# Reshaping a minibinder against a DUF6932 family protein

The surface covered by the binder lay near the C-terminal end of the target, a DUF6932 family protein from Dolichospermum circinale. It comprised a short helical stretch and the loops on either side, mixing charged, polar and hydrophobic side chains. Nothing here was measured: every structure and outcome was a computed prediction.

Target sequence: MIFTFNQNGNLLPGIHLTNWEEIEEYLAYNKRRKNLLSGLKQGCEILKQCGCHRIYIGGSFVTTKRLPNDFDVCWEDDEVDFKLLKELDPVLHPSSRRSAQKNKYGWEFSIANNTFEDPFTTCLEFFQQDRNGNIKGIVVVDL

Starting sequence of the 72-residue binder: SAFKKLEKKLIIKVPHMLNQPFSLLKINLFEEYFMKLAEETLPDEKDRKRFRKLVKKYRKVLEEELKIMEAQ

This is the structural model for those sequences.
Amino acid sequence: MIFTFNQNGNLLPGIHLTNWEEIEEYLAYNKRRKNLLSGLKQGCEILKQCGCHRIYIGGSFVTTKRLPNDFDVCWEDDEVDFKLLKELDPVLHPSSRRSAQKNKYGWEFSIANNTFEDPFTTCLEFFQQDRNGNIKGIVVVDL
Amino acid sequence: SAFKKLEKKLIIKVPHMLNQPFSLLKINLFEEYFMKLAEETLPDEKDRKRFRKLVKKYRKVLEEELKIMEAQ
Repeated sequence: MIFTFNQNGNLLPGIHLTNWEEIEEYLAYNKRRKNLLSGLKQGCEILKQCGCHRIYIGGSFVTTKRLPNDFDVCWEDDEVDFKLLKELDPVLHPSSRRSAQKNKYGWEFSIANNTFEDPFTTCLEFFQQDRNGNIKGIVVVDL
Repeated sequence: SAFKKLEKKLIIKVPHMLNQPFSLLKINLFEEYFMKLAEETLPDEKDRKRFRKLVKKYRKVLEEELKIMEAQ
């Protein structure tokens, strides 16, 4: 995967397949980004243990912004054992507040196909836009 | 203004609908959501009428696009 950014600093539209090694090499180039990546990987490891196979990374982390300030990840829940998830880390369970997730991991975790803010937009769809409504790219990682 | 804030929200959501697979059900939810927001957030009946007309306009755009997609 080559991370191609437009003049606005966003990934080109689409869901771009990548892996942790590429993300670390090309996106974790400073202390802020390394700390964010570390927290993200910790949360995703628990989700993986619970049966999550895929996550989508959005927000300013997947842009050219040197110091990212919005940290959105969504995950596919179709094979997830929610009872195990609550036992391993209730903070990541959907009943938990997203502020608790941000405090513990640095990221807000959402179920990709759940609606976000309105009844017709999924989290996955919402994270493919910027604040002005322009379409932007995100990345996907298989766990 | 309250109208301009709501108009901006509406306009932003239209490309999002068009960028992803959508259905008549999603279009109905889109219209219902914005009609309800107009009643809850716009204090002036003139603004509510104008906004409802705008929502119906964009509903027609989404319906036409759905027909094009289903014909393929």

The target's helix presented Glu125, Phe126 and Gln128, with one loop running through Asp118, Pro119 and Phe120 and the other from Gln129 to Ile135. Each mutant carried a single change to the binder and was compared with the parent, the best design up to that point.

## 1. Q20F

The binder with Q20F was a stronger predicted hit than the parent. With Gln20 in its loop, the starting design could not be placed on the target with confidence. Phe20 lay against the target's Glu125, Gln128 and Gln129. Such polar side chains have nonpolar stems, which probably gave the flat ring a surface to settle on. This mutant became the parent.

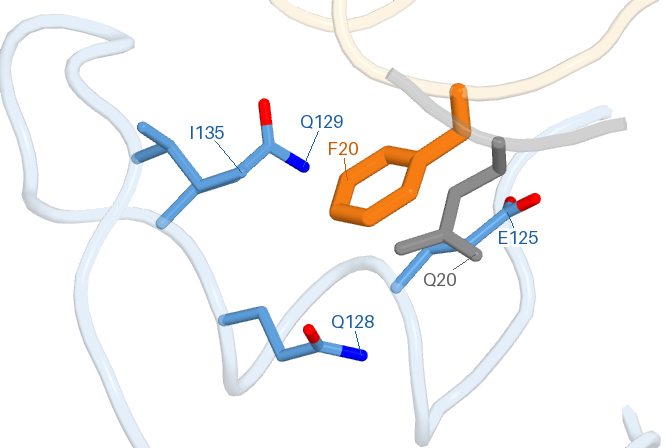
Q20F beside the target's Glu125, Gln128, Gln129 and Ile135, with the old side chain gray, the new one orange and target residues blue. The close-ups each come from a single predicted structure, whose polar contacts are dashed; a bond that most other predictions lack is treated as absent in the text.

## 2. I12T

The binder bearing I12T was predicted to stick about as well as the parent. Ile12, in the binder's first helix, had only grazed the target's Arg131, Asn132 and Gly133, and the smaller, more polar threonine brushed Arg131 alone. Such light contact apparently left little to lose. Ile12 stayed.

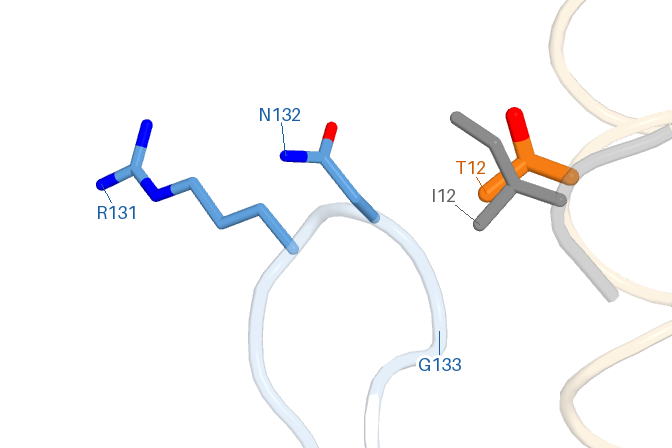
I12T with the target's Arg131, Asn132 and Gly133.

## 3. F20Y

My read on F20Y was a probable loss in predicted affinity. Tyrosine in the binder's loop still rested against the target's Glu125 and Gln128 but lost Gln129. Its hydroxyl, which needs extra room and a polar partner, may have shifted the ring. Phe20 was retained.

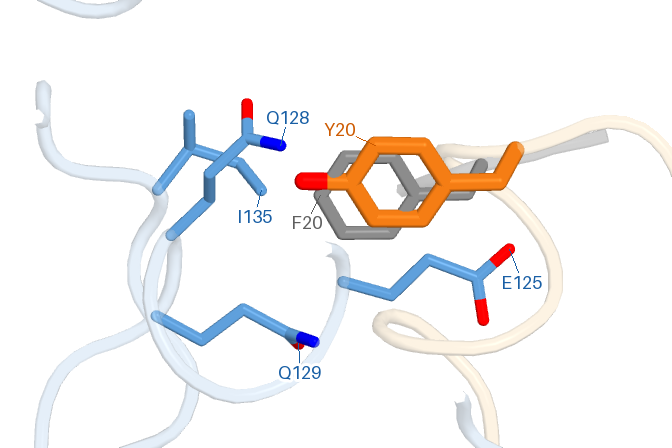
F20Y with the target's Glu125, Gln128, Gln129 and Ile135.

## 4. P15K

P15K made the binder a stronger predicted hit than the parent. Pro15, in the first helix, had scarcely reached the target's Gly133, whereas lysine lay against it, and the binder's neighboring His16 gained contact with the target's Phe126. Proline cannot donate a backbone hydrogen bond and tends to distort helices, so removing it may have mattered as much as adding a longer side chain. The parent now carried Q20F+P15K.

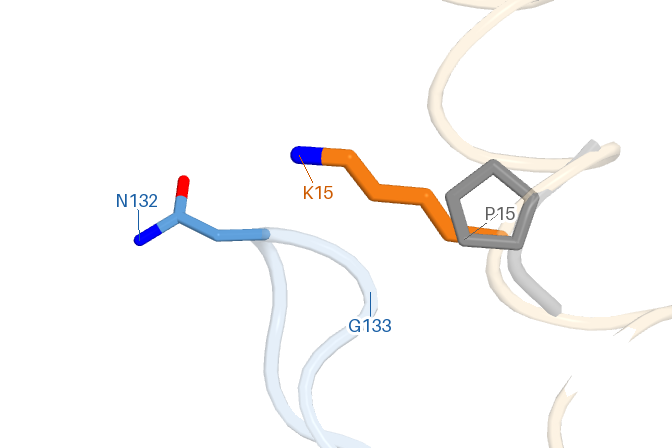
P15K with the target's Asn132 and Gly133.

## 5. L29R

With L29R, the binder was expected to hold the target about as well as the parent. Leucine and arginine at this site in the second helix both just skimmed the target's Pro119 and Phe120. The position seemed too peripheral for a new positive charge to matter. Leu29 stayed.

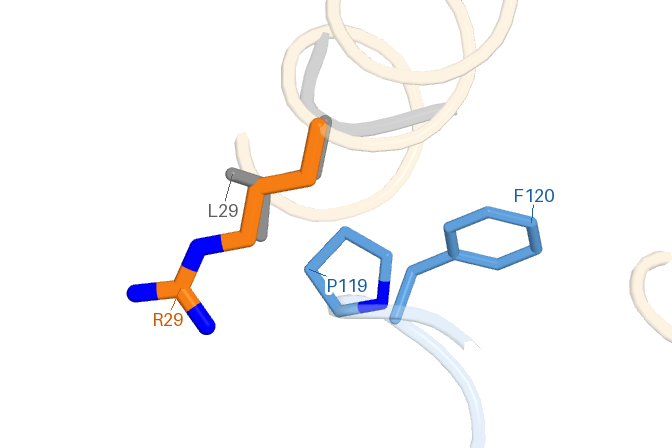
L29R with the target's Pro119 and Phe120.

## 6. F20Q

F20Q, a return to the original residue, came out as a loss in predicted affinity. In this parent, the binder's Phe20 touched the target's Glu125, Gln128, Gln129 and Ile135, but glutamine kept only Glu125. A new hydrogen bond from the binder's His16 to the target's Gln129 evidently did not make up for the ring. Phe20 was kept.

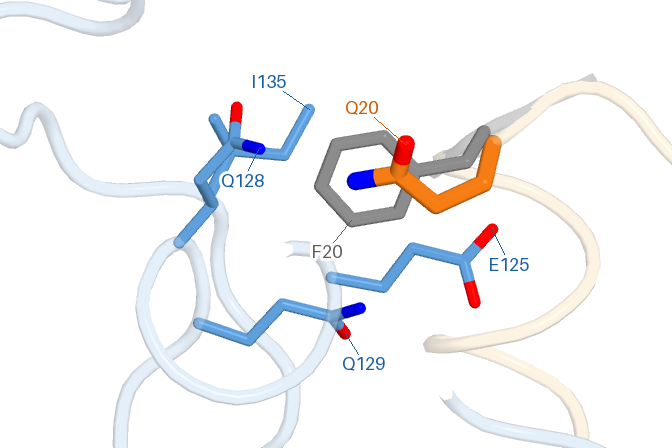
F20Q with the target's Glu125, Gln128, Gln129 and Ile135.

## 7. H16S

The H16S mutant was a stronger hit than the parent in the prediction. His16, in the first helix, had leaned on the target's Phe126, Gln129 and Gly133. Serine traded that packing for a hydrogen bond to Gln129, while the binder's Lys15 gained one to the target's Asn134. A small polar side chain may have let the helix sit more comfortably against this loop. The parent became Q20F+P15K+H16S.

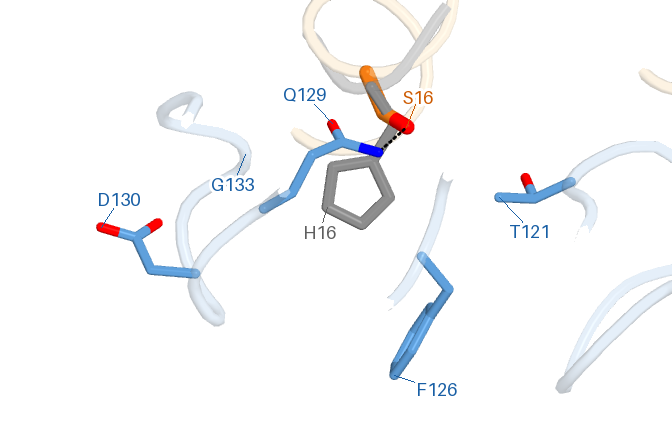
H16S with the target's Thr121, Phe126, Gln129, Asp130 and Gly133.

## 8. F20T

The binder bearing F20T was predicted to stick far worse than the parent. Threonine kept contact with the target's Glu125 but not with Gln128, Gln129 or Ile135, and the binder's Asn19 lost its hydrogen bond to Gln129. The short, branched side chain presumably could not span the patch, and the disruption spread to its neighbor. Phe20 remained.

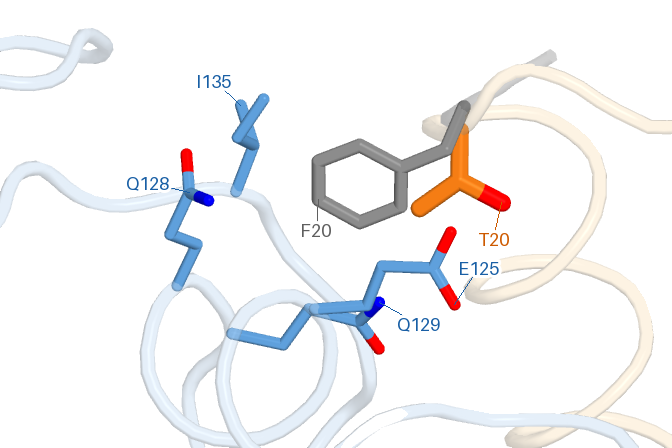
F20T with the target's Glu125, Gln128, Gln129 and Ile135.

## 9. L29R

L29R, now tried in the parent containing Ser16, probably made no real difference to predicted affinity. As before, either side chain on the binder's second helix met the target's Pro119 and Phe120 only glancingly. The change was not kept.

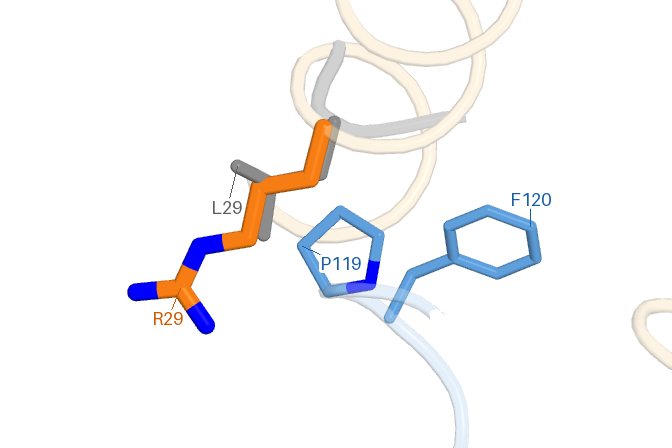
L29R with the target's Pro119 and Phe120.

## 10. E45K

The binder with E45K was a predicted hit comparable to the parent. Neither glutamate nor lysine at this third-helix site made lasting contact with the target, which likely explained why reversing the charge did so little. Glu45 stayed.

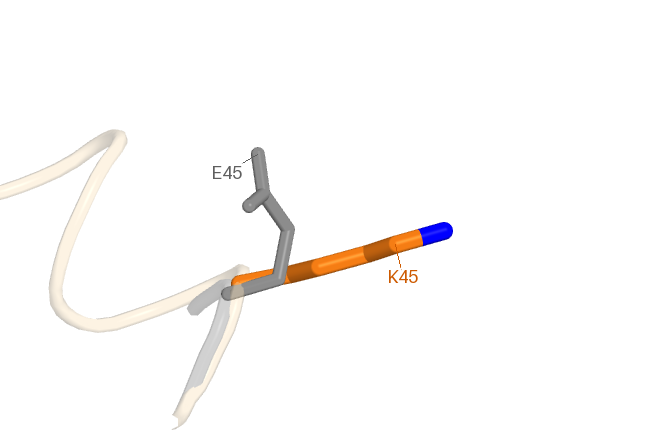
E45K, with no target residue close enough to be drawn.

## 11. I12G

With I12G, the binder was expected to stick worse than the parent. The binder's Ile12 by now rested against the target's Asn132. Glycine only grazed Asn132 and Gly133, and the binder's Phe20 lost contact with the target's Ile135. Threonine had been tolerated in an earlier parent, so the cost plausibly came from removing the side chain altogether, or from glycine loosening the first helix. Ile12 was retained.

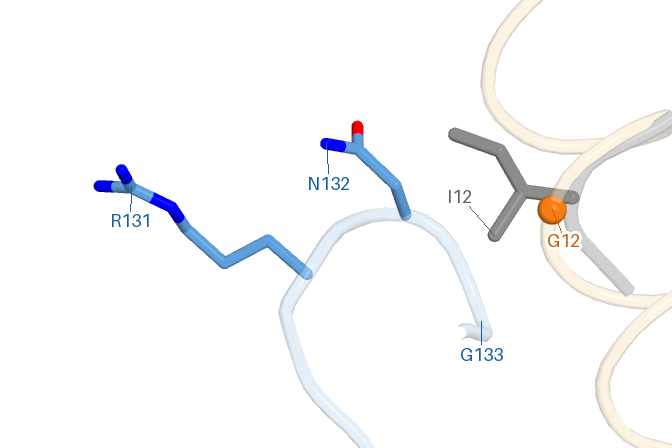
I12G with the target's Arg131, Asn132 and Gly133.

## 12. K26Y

My read on K26Y was a large loss in predicted affinity. Lys26, in the binder's second helix, had formed a salt bridge with the target's Glu125. With tyrosine there, no reliable arrangement of the complex emerged. Losing the charge pair was the likely cause, although the ring's bulk could also have contributed. Lys26 was kept.

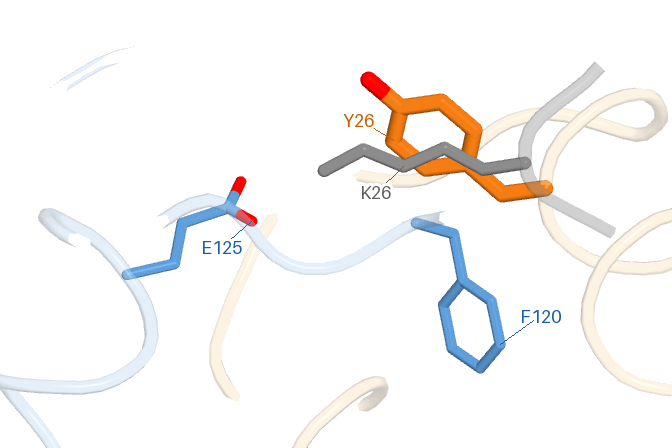
K26Y with the target's Phe120 and Glu125.

## 13. F3Y

F3Y gave a predicted hit on a par with the parent. Near the start of the binder's first helix, neither ring engaged the target consistently, so the added hydroxyl presumably had nothing at the interface to affect. Phe3 stayed.

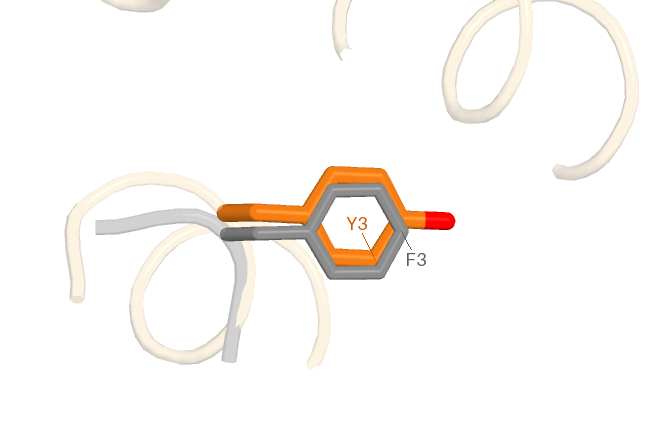
F3Y, with no target residue near enough to be drawn.

## 14. K5E

The binder bearing K5E was predicted to stick as well as the parent. This first-helix position had no persistent contact with the target, whether positively or negatively charged. The parent kept Lys5.

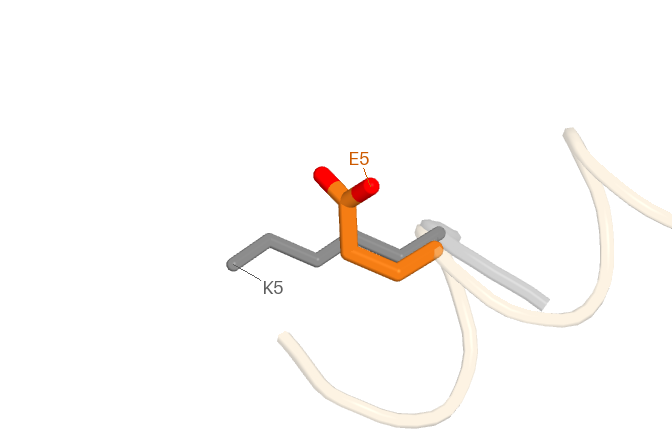
K5E, with no target residue close enough to appear.

## 15. L54K

For L54K, the prediction suggested no real difference in affinity. The change replaced a hydrophobic side chain with a charged one in the binder's third helix, but neither maintained contact with the target. Leu54 remained.

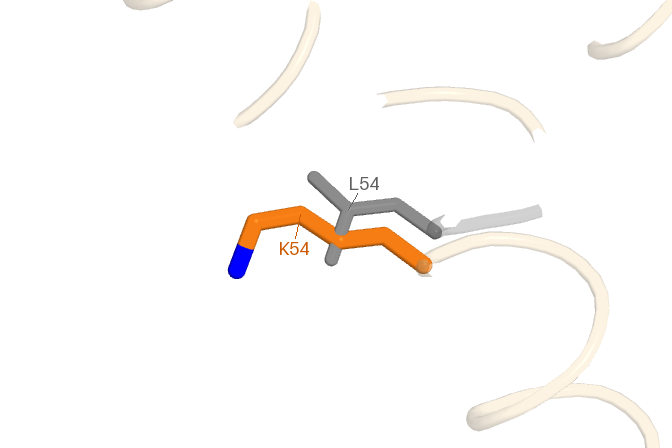
L54K, with no target residue near enough to appear.

## 16. K15Q

The binder with K15Q was a comparable hit to the parent, as modelled. The binder's Lys15 had lain against the target's Gly133 and Asn134 and hydrogen-bonded to Asn134, while glutamine merely brushed Gly133. The contacts did not explain why so little changed. The result suggested that the earlier gain from P15K owed more to removing proline than to lysine's own interactions. Lys15 stayed.

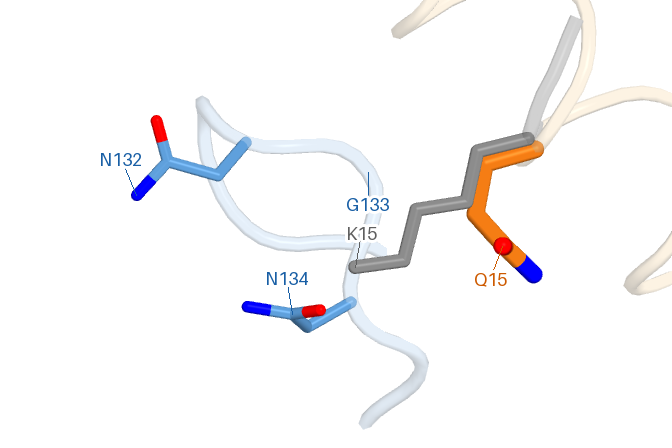
K15Q with the target's Asn132, Gly133 and Asn134.

## 17. P21A

With P21A, the binder was expected to stick about as well as the parent. Proline and alanine alike made only faint contact with the target's Glu125. Unlike Pro15, this proline sat in a binder loop, where it probably had no helix to disturb. The change was not carried forward.

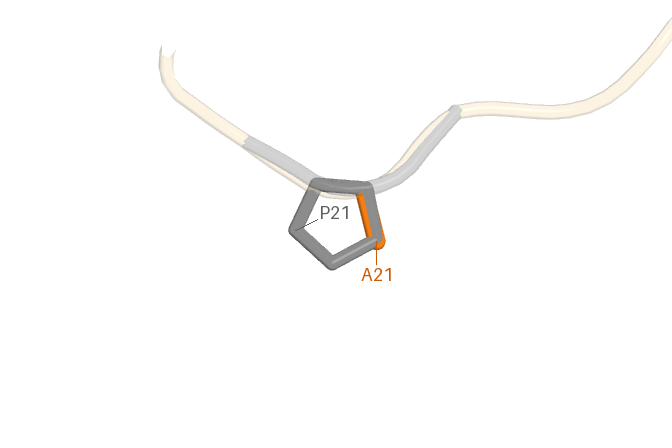
P21A, with no target residue close enough to be drawn.

## What the predictions favored at this surface

The best design overall was Q20F+P15K+H16S. It was predicted to bind far better than the starting design, and its interface was modelled with confidence.

Final binder sequence: SAFKKLEKKLIIKVKSMLNFPFSLLKINLFEEYFMKLAEETLPDEKDRKRFRKLVKKYRKVLEEELKIMEAQ

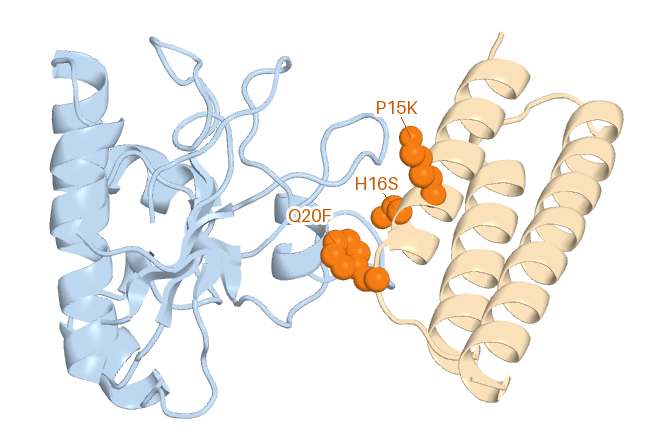
The final complex, with the target pale blue, the binder pale orange and the side chains that differ from the start as orange spheres.

The predictions favored an interface built around binder positions 20 and 26. Position 20 did best with phenylalanine, spread across the target's Glu125, Gln128, Gln129 and Ile135. Position 26 favored lysine, whose positive charge paired with the target's Glu125.

Along the first helix, they favored a side chain at binder position 12 beside the target's Asn132, a helix-compatible residue such as lysine or glutamine at 15, and a small hydrogen-bonding serine at 16. The binder's Asn19 also hydrogen-bonded to the target's Gln129 and the backbone of Gly133.

At the other loop, the binder's Lys13 formed a salt bridge with the target's Asp118. The binder's Lys13, Met17, Phe30 and Tyr33 gathered around the target's Phe120, with Tyr33 also covering Asp118 and Pro119. This suggested a preference for hydrophobic and aromatic cover with a nearby positive charge, though these positions, like Asn19, were never varied.

The changes tried at binder positions 3, 5, 21, 29, 45 and 54 made little predicted difference. What the predictions argued against was glycine at 12, proline at 15, the bulkier histidine at 16, tyrosine or glutamine at 20, and above all threonine at 20 or tyrosine in place of the lysine at 26.